# Minibinder edits against a BlaI/MecI/CopY family regulator

The target is a bacterial transcriptional regulator of the BlaI/MecI/CopY family.

Target sequence: MKSIKSKLSDTEFEVMKVVWENTPPITSAIVMEQLGNDKHWKIATVLTLLQRLVNKGFLRTEKFSKERLYYPIVDRDEYLTLETKKFIKEYHNNSLKSFMDLLFMAGSISSKEIEELDELIKNRKDWSD

Starting binder sequence: MLADEDRRFLEKYFGGESAAEALMEVFELFTGEEPSEEAYEEFERVLRDYKEAFERRRRRRRR

Modelled complex:
Amino acid sequence: MKSIKSKLSDTEFEVMKVVWENTPPITSAIVMEQLGNDKHWKIATVLTLLQRLVNKGFLRTEKFSKERLYYPIVDRDEYLTLETKKFIKEYHNNSLKSFMDLLFMAGSISSKEIEELDELIKNRKDWSD
Amino acid sequence: MLADEDRRFLEKYFGGESAAEALMEVFELFTGEEPSEEAYEEFERVLRDYKEAFERRRRRRRR
Repeated sequence: MKSIKSKLSDTEFEVMKVVWENTPPITSAIVMEQLGNDKHWKIATVLTLLQRLVNKGFLRTEKFSKERLYYPIVDRDEYLTLETKKFIKEYHNNSLKSFMDLLFMAGSISSKEIEELDELIKNRKDWSD
Repeated sequence: MLADEDRRFLEKYFGGESAAEALMEVFELFTGEEPSEEAYEEFERVLRDYKEAFERRRRRRRR
């Protein structure tokens, strides 16, 4: 099995979101319906993107009858775990505190959302005891 | 620039969630499926630092 080493482009991530939000198998028709038509893509664009995702190890593919079926190899949480750890390592010297400080000081999070965070943490800690 | 990259990261991967829920998910993904007691203590310290900064800004506006 090939290791998943490549980062998804924005467009490739959007395709993978469609894949992750639907029950396998995935077809190019589903991707056209849920993403490609809104983007005014041709079917050839969708097929190219799906093949790139196969080559990168995010999908496997098989032919059944006259249809090509795609199955996710990497799930959403697995991919996001890798990307989150890479991001914090690369931009925050592996420090969650540094990441949080910059978001708060940049005004990205409101005082209401901080109160919501307090409740989320309390609930998670109560479950942990 | 770092603040812009952080915002883009959250918007790209966690758009559609509240910022609180997105940060909670980032925390859990970064620290692992079951964050340690030490990780939660660090998270709480970060929140305390921000609450203090927010209160200082409120006091300055009410002069």

All structures and binding effects described here are predicted by computation, not measured in a laboratory.

## Edges of the interface

The first design changes binder Glu5 to Ile, Ala19 to Leu and Glu42 to Gln, and is predicted to boost binding. In helix 1, Ile5 rests against target Phe87 and Tyr91, which the glutamate only grazed. In helix 2, Leu19 keeps the contact with target Glu113 and also reaches Ile109, while Gln42 makes no lasting contact. Added nonpolar packing probably helps, though no single edit can be credited. This design becomes the parent.

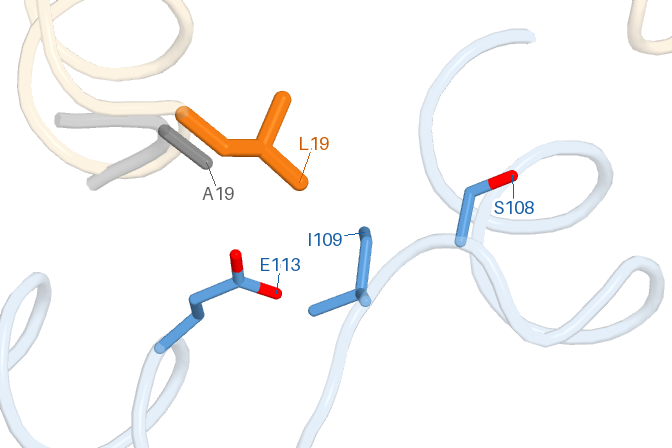
Ala19 to Leu, with the old side chain in gray, the new in orange, and target Ser108, Ile109 and Glu113 in blue. Throughout, dashed lines are the polar contacts of just the one model drawn; the text counts only contacts that most of the models share.

Gly15 to Tyr, Glu25 to Asp and Glu37 to Ser together underperform the parent in silico. Tyr15 lies against target Lys17, and Ser37 exchanges packing on target Lys125 for a hydrogen bond to Asp129. The shorter Asp25, however, loses the salt bridge to target Arg76, and binder Phe14 leaves target Leu80. These losses may outweigh the peripheral gains.

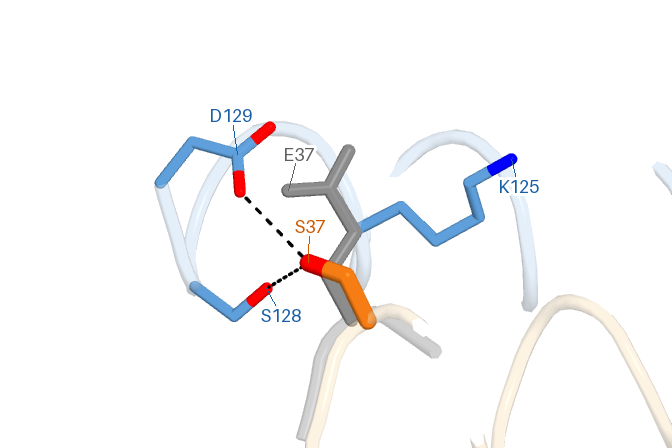
Glu37 to Ser beside target Lys125, Ser128 and Asp129.

## Helix 3 and neighbouring surfaces

With Tyr40 to Phe, Glu44 to Asp and Tyr50 to Arg, all in helix 3, predicted binding is weaker. Phe40 retains only target Arg124 among its partners. Asp44 gives up packing on target Ile121 and a salt bridge to Lys125, and sits near the like-charged Asp118. Arg50 hydrogen-bonds to the backbone of target Phe104 but loses the tyrosine's hold on Met100 and Asp101. Any of these changes could contribute, and the parent stays.

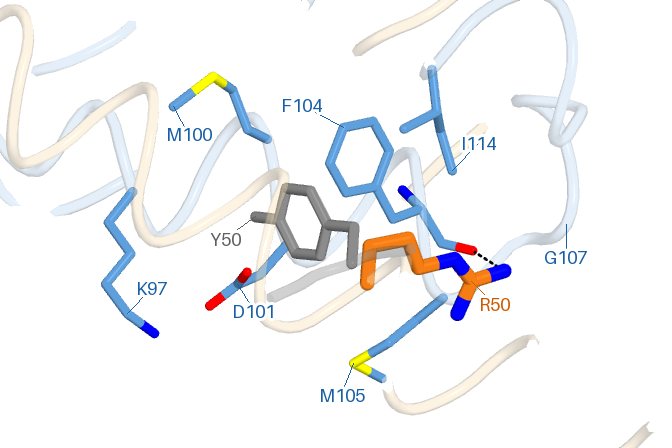
Tyr50 to Arg near target Met100, Asp101, Phe104 and Ile114.

Asp6 to Glu, Met24 to Arg and Glu44 to Lys come out far behind in the prediction. No reliable bound structure emerges, so only the parent's contacts offer clues. There, Asp6 hydrogen-bonds to target His92, and Met24 lies among target Leu117, Leu120, Ile121 and Arg124. Arginine would bring charge into that largely nonpolar patch, while Lys44 could repel its former partner, target Lys125.

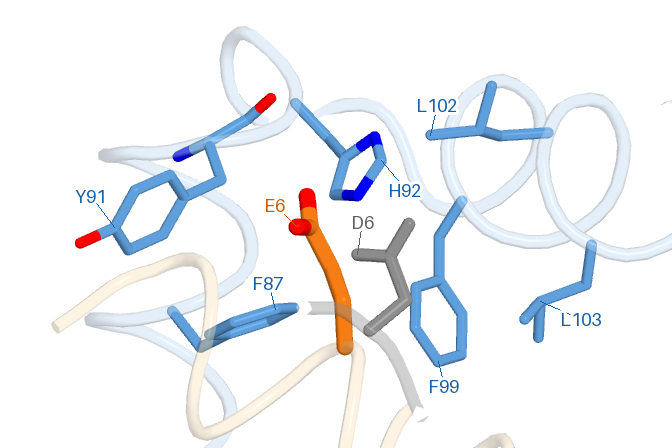
Asp6 to Glu, overlaid on the parent's pose, near target Phe87, His92 and Phe99.

A design carrying Leu10 to Ile, Ser18 to Leu and Glu37 to Trp is predicted to diminish binding sharply, and its placement is uncertain. In the parent, Leu10 meets target Phe99, Ser18 skims Glu116, and Glu37 leans on Lys125. Isoleucine branches closer to the backbone and may fit Phe99 less well, but the contacts do not clearly explain so large a drop.

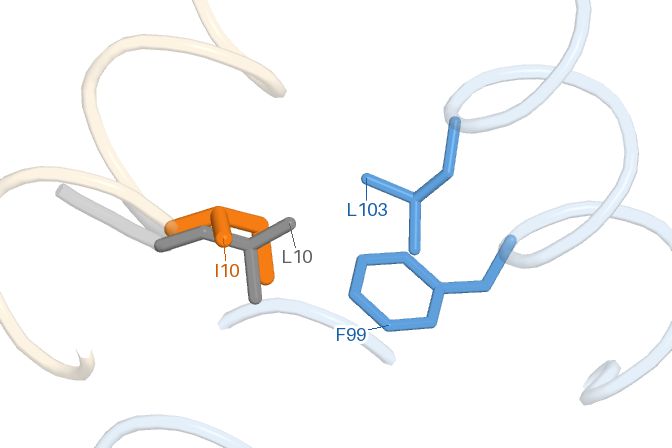
Leu10 to Ile beside target Phe99 and Leu103.

Predicted binding is much weaker with Leu19 to Phe, Ser36 to Asp and Tyr50 to Met. Phe19 extends to target Leu103 and Ser108, while position 36 remains off the interface. Met50 touches target Met100 and Ile109, losing the tyrosine's contact with Phe104 and its hydrogen bonding to Asp101. Both large side chains now adjoin Ile109 and might crowd each other, though the cause is unresolved. The parent is retained.

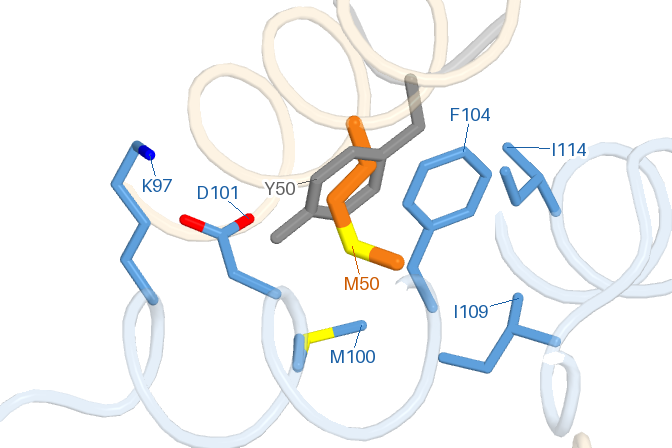
Tyr50 to Met near target Met100, Asp101, Phe104 and Ile109.

## Packing along helices 2 and 3

Leu2 to Trp, Met24 to Leu and Leu29 to Asp underperform heavily in silico, leaving no dependable model of the complex. The parent's Leu2 has no stable partner, whereas its Leu29 covers target Leu80 and Thr81. Burying aspartate there would plausibly be costly, since its charge must shed water. Leu24 may also follow the surface around target Leu120 less well than flexible methionine.

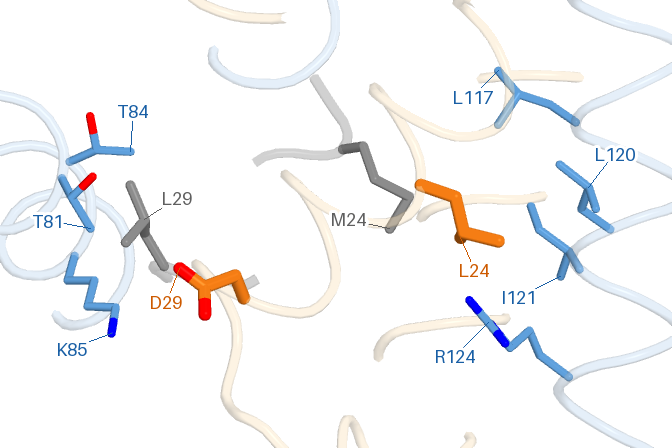
Met24 to Leu and Leu29 to Asp, with target Thr81, Thr84, Leu117, Leu120 and Ile121.

The combination of Ile5 to Glu, Ala20 to Leu and Glu28 to Asp also falls far behind in the prediction, without a trustworthy pose. Glu5 reverses an earlier edit beside the target's aromatic rings. Ala20 sits against target Glu116 and Leu117, where leucine may lack room, and Asp28 shortens a side chain that pairs with target Arg124. None of these edits is kept.

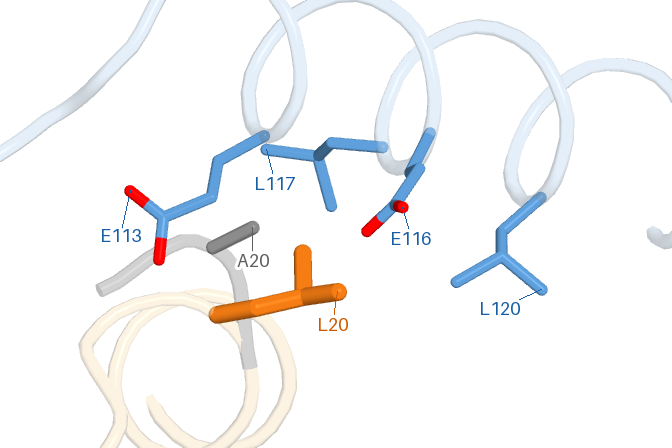
Ala20 to Leu among target Glu113, Glu116, Leu117 and Leu120.

Tyr40 to Phe, Tyr50 to Met and Phe54 to Leu outperform the parent in silico and are carried forward. Phe40 preserves packing on target Ile121, Arg124 and Lys125, and Leu54 preserves it on Phe104 and Ser111. Met50 forgoes hydrogen bonding to target Asp101 but lies against Met100, Phe104 and Ile109, a nonpolar cluster suited to its flexible chain. Phe40 and Met50 each appeared in a losing design, so their effects seem to depend on the accompanying edits. The smaller Leu54 may help Met50 settle.

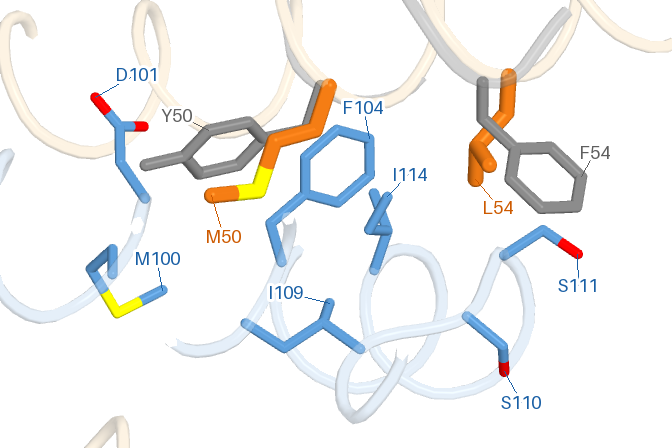
Tyr50 to Met and Phe54 to Leu, with target Met100, Phe104, Ile109 and Ser111.

## Helix 1 and its surroundings

Against this new parent, Tyr13 to Asp, Glu25 to Asp and Glu34 to Arg are predicted to diminish binding greatly. The complex cannot be modelled with confidence. Binder Tyr13 covers target Phe13 and Leu80 and hydrogen-bonds to Glu83, so aspartate would remove a ring and set one acid against another. Asp25 again threatens the bridge to target Arg76, while Glu34 has no persistent contact to lose.

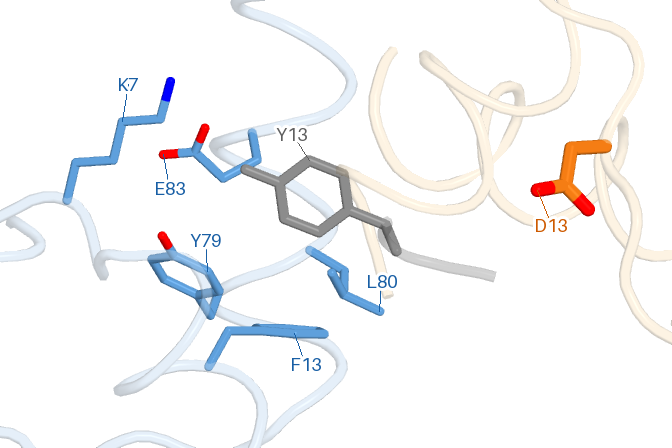
Tyr13 to Asp, overlaid on the parent's pose, near target Phe13, Leu80 and Glu83.

Arg7 to His, Leu29 to Asp and Leu47 to Ile give far weaker predicted binding and no convincing pose. The parent's Arg7 only brushes target Leu103 and Ser108, and Leu47 rests on Leu117. Leu29 spans target Leu80, Thr81 and Thr84, and a second steep loss involving Asp29 suggests that this site resists charge.

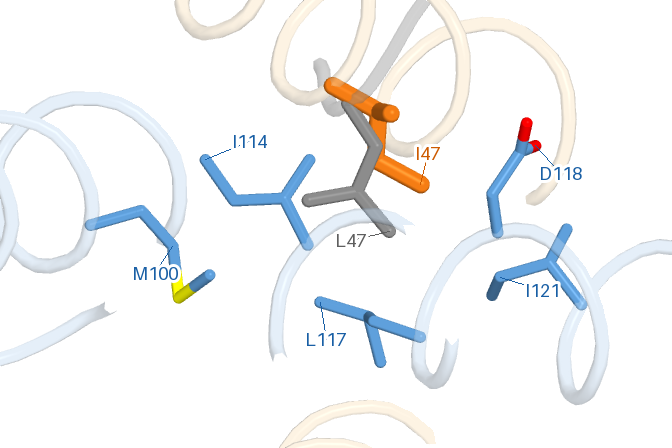
Leu47 to Ile near target Ile114, Leu117 and Ile121.

The design with Arg7 to Gln, Phe14 to Asp and Phe27 to Leu trails far behind in the prediction, again with uncertain placement. Beyond the lightly engaged Arg7, it removes rings that cover target Leu80 (from Phe14) and Leu96 (from Phe27). Lost nonpolar coverage is a likely reason.

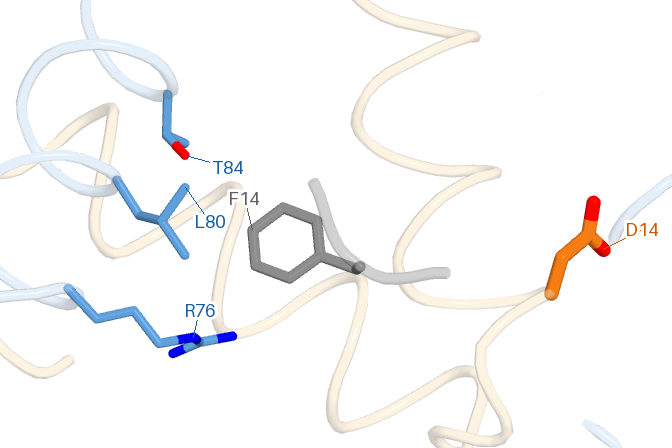
Phe14 to Asp, overlaid on the parent's pose, near target Arg76, Leu80 and Thr84.

Ile5 to Ala, Asp6 to Glu and Glu28 to Tyr come out ahead in the prediction, making this design the parent. The longer Glu6 keeps the hydrogen bond to target His92 and adds packing on Leu102. Nearby, binder Leu2 gains target Met105 and Ala106, and Ala3 gains Leu102. Ala5 loses target Tyr91, and Tyr28 gives up the salt bridge to Arg124, so neither contact appears essential. A closer fit of the binder's N-terminus may explain the gain, and Glu6's earlier loss probably owes more to Arg24 or Lys44.

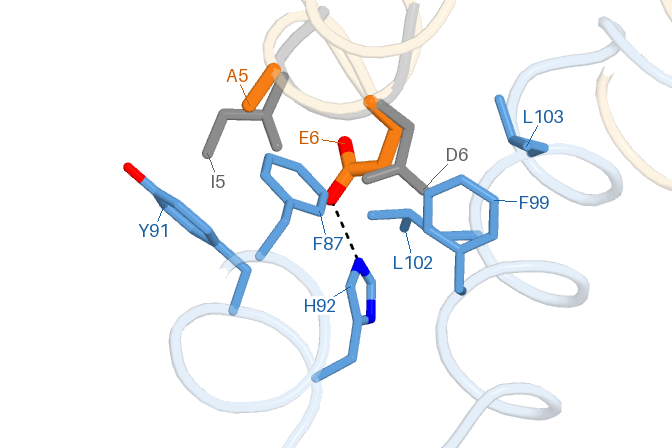
Asp6 to Glu and Ile5 to Ala, with target Phe87, Tyr91, His92 and Leu102.

## The nonpolar core and its rim

Ala3 to Ser, Glu21 to Ala and Leu23 to Tyr are predicted to diminish binding severely, with no reliable pose. The parent's Leu23 nestles among target Met100, Ile109 and Leu117, where tyrosine may be too bulky. Ser3 adds polarity beside target Leu102 and Leu103, while Glu21 has only a glancing contact with Leu120 to lose.

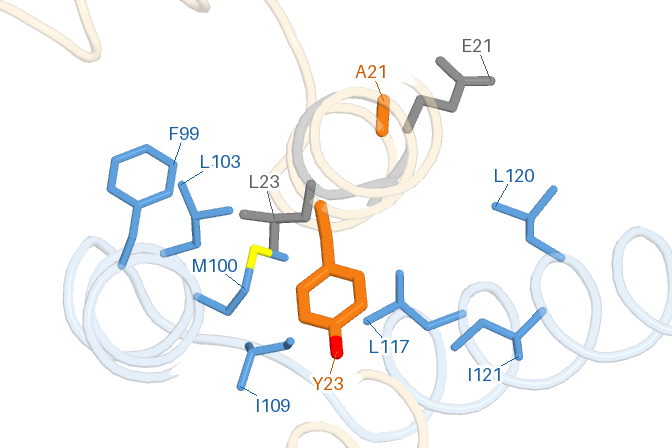
Leu23 to Tyr and Glu21 to Ala, with target Met100, Ile109, Leu117 and Leu120.

With Ala5 to Leu, Phe9 to Leu and Leu10 to Glu, the design underperforms by a wide margin in silico, and its position is unresolved. Binder Phe9 lies against target Thr84, Phe87 and Phe99, and Leu10 against Phe99 and Leu103. Shrinking one and charging the other probably disrupts this patch. Leu5 is a less obvious suspect, since isoleucine was accommodated there.

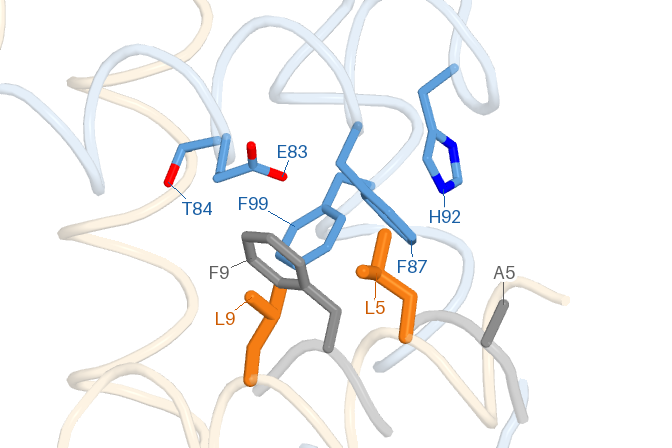
Phe9 to Leu and Ala5 to Leu, overlaid on the parent's pose, near target Thr84, Phe87 and Phe99.

Predicted binding is far weaker for Phe9 to Asp, Leu23 to Thr and Glu25 to Ile, which yield no credible complex. Asp9 would put charge against the target's aromatic rings, Thr23 would underfill the site beside target Leu117, and Ile25 cannot form a salt bridge with target Arg76. Their separate costs are unknown.

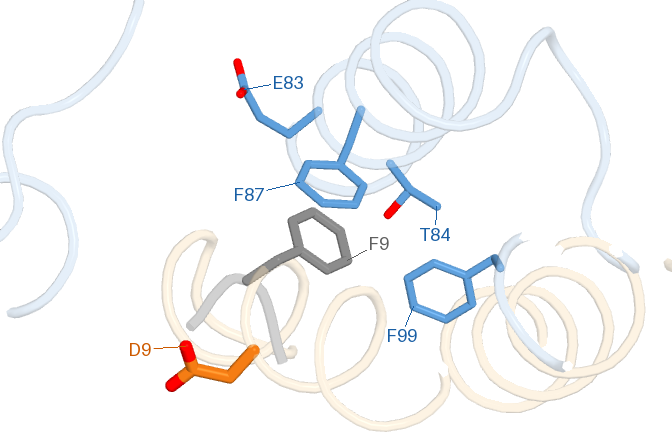
Phe9 to Asp, overlaid on the parent's pose, near target Glu83, Thr84, Phe87 and Phe99.

Leu19 to Lys, Phe30 to Asp and Glu44 to Leu finish far behind the parent in the prediction. None of the new side chains holds a contact. Position 19 loses target Ser108 and Glu113, position 44 loses Ile121, and position 30 loses Lys85, Ile88, Asn94 and Leu96. Removing Phe30's broad, ring-based packing is plausibly the greatest cost.

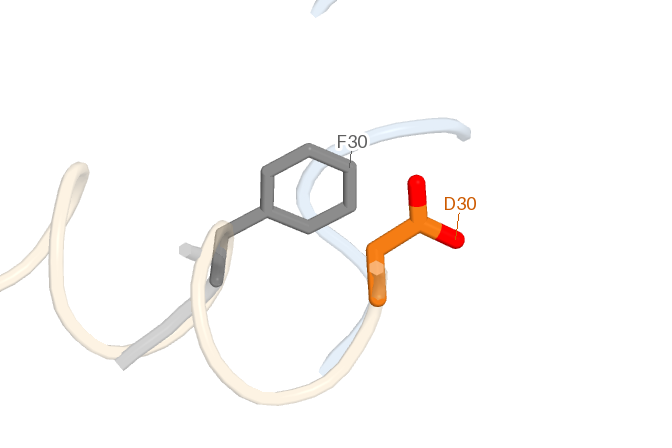
Phe30 to Asp, with the old binder overlaid on the new pose and no target residue near enough to draw.

Tyr28 to Asp, Leu29 to Glu and Met50 to Tyr underperform in silico and are not adopted. Asp28 forms a salt bridge with target Arg124, and Tyr50 restores hydrogen bonding to target Asp101. Glu29 preserves leucine's packing and hydrogen-bonds to target Thr81, but lies near the like-charged Asp77. Binder Glu17 also loses its bridge to target Arg76. Repulsion and the cost of burying polar groups may outweigh the new bonds.

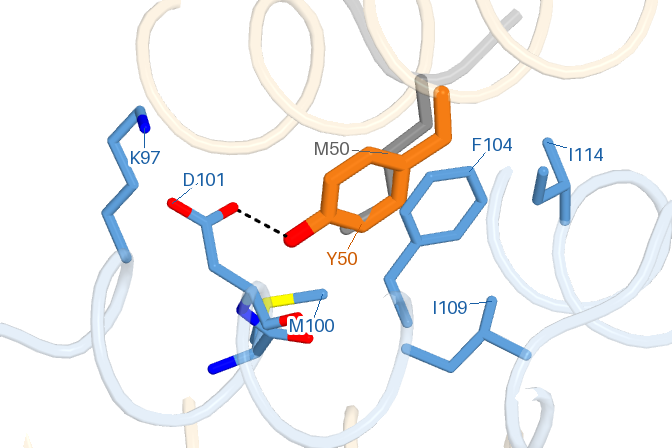
Met50 to Tyr near target Met100, Asp101, Phe104 and Ile109.

## The complete interface

The best design is the parent formed by Ile5 to Ala, Asp6 to Glu and Glu28 to Tyr. It also carries Leu19, Phe40, Gln42, Met50 and Leu54. Its predicted binding is far stronger than the starting binder's, and its interface is modelled with confidence.

Final binder sequence: MLADAERRFLEKYFGGESLAEALMEVFYLFTGEEPSEEAFEQFERVLRDMKEALERRRRRRRR

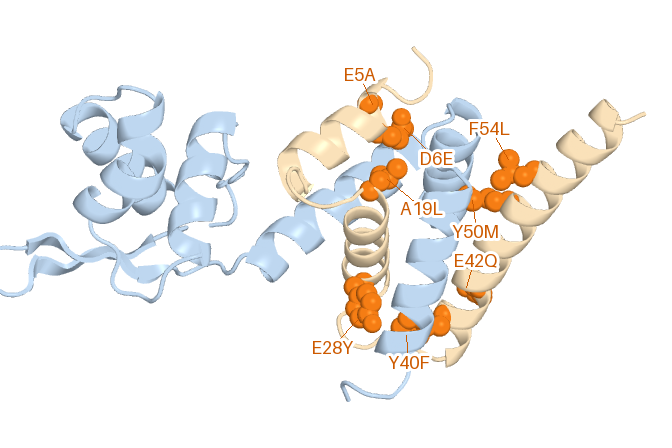
The final complex, with the target in pale blue, the binder in pale orange, and side chains that differ from the start as orange spheres.

Because edits come in groups, individual preferences remain inferences. The predictions favor a continuous nonpolar face across all three binder helices. In helix 1, Phe9 and Leu10 cover the patch around target Phe99, and Tyr13 and Phe14 cover Leu80. Helix 2 appears to need a small residue at 20, nonpolar chains at 23, 24 and 29, and rings at 27 and 30 against target Leu96. In helix 3, Phe43 and Leu47 meet target Leu117, while Met50 and Leu54 suit Phe104.

At the rim, the predictions favor keeping binder Glu6 near target His92, Glu17 and Glu25 near Arg76, and Lys12 and Lys51 near Asp10 and Asp118, respectively. They disfavor charge at the nonpolar positions, extra bulk at 20 or 23, and shortening Glu25. Added hydrogen bonds or salt bridges do not by themselves secure stronger predicted binding.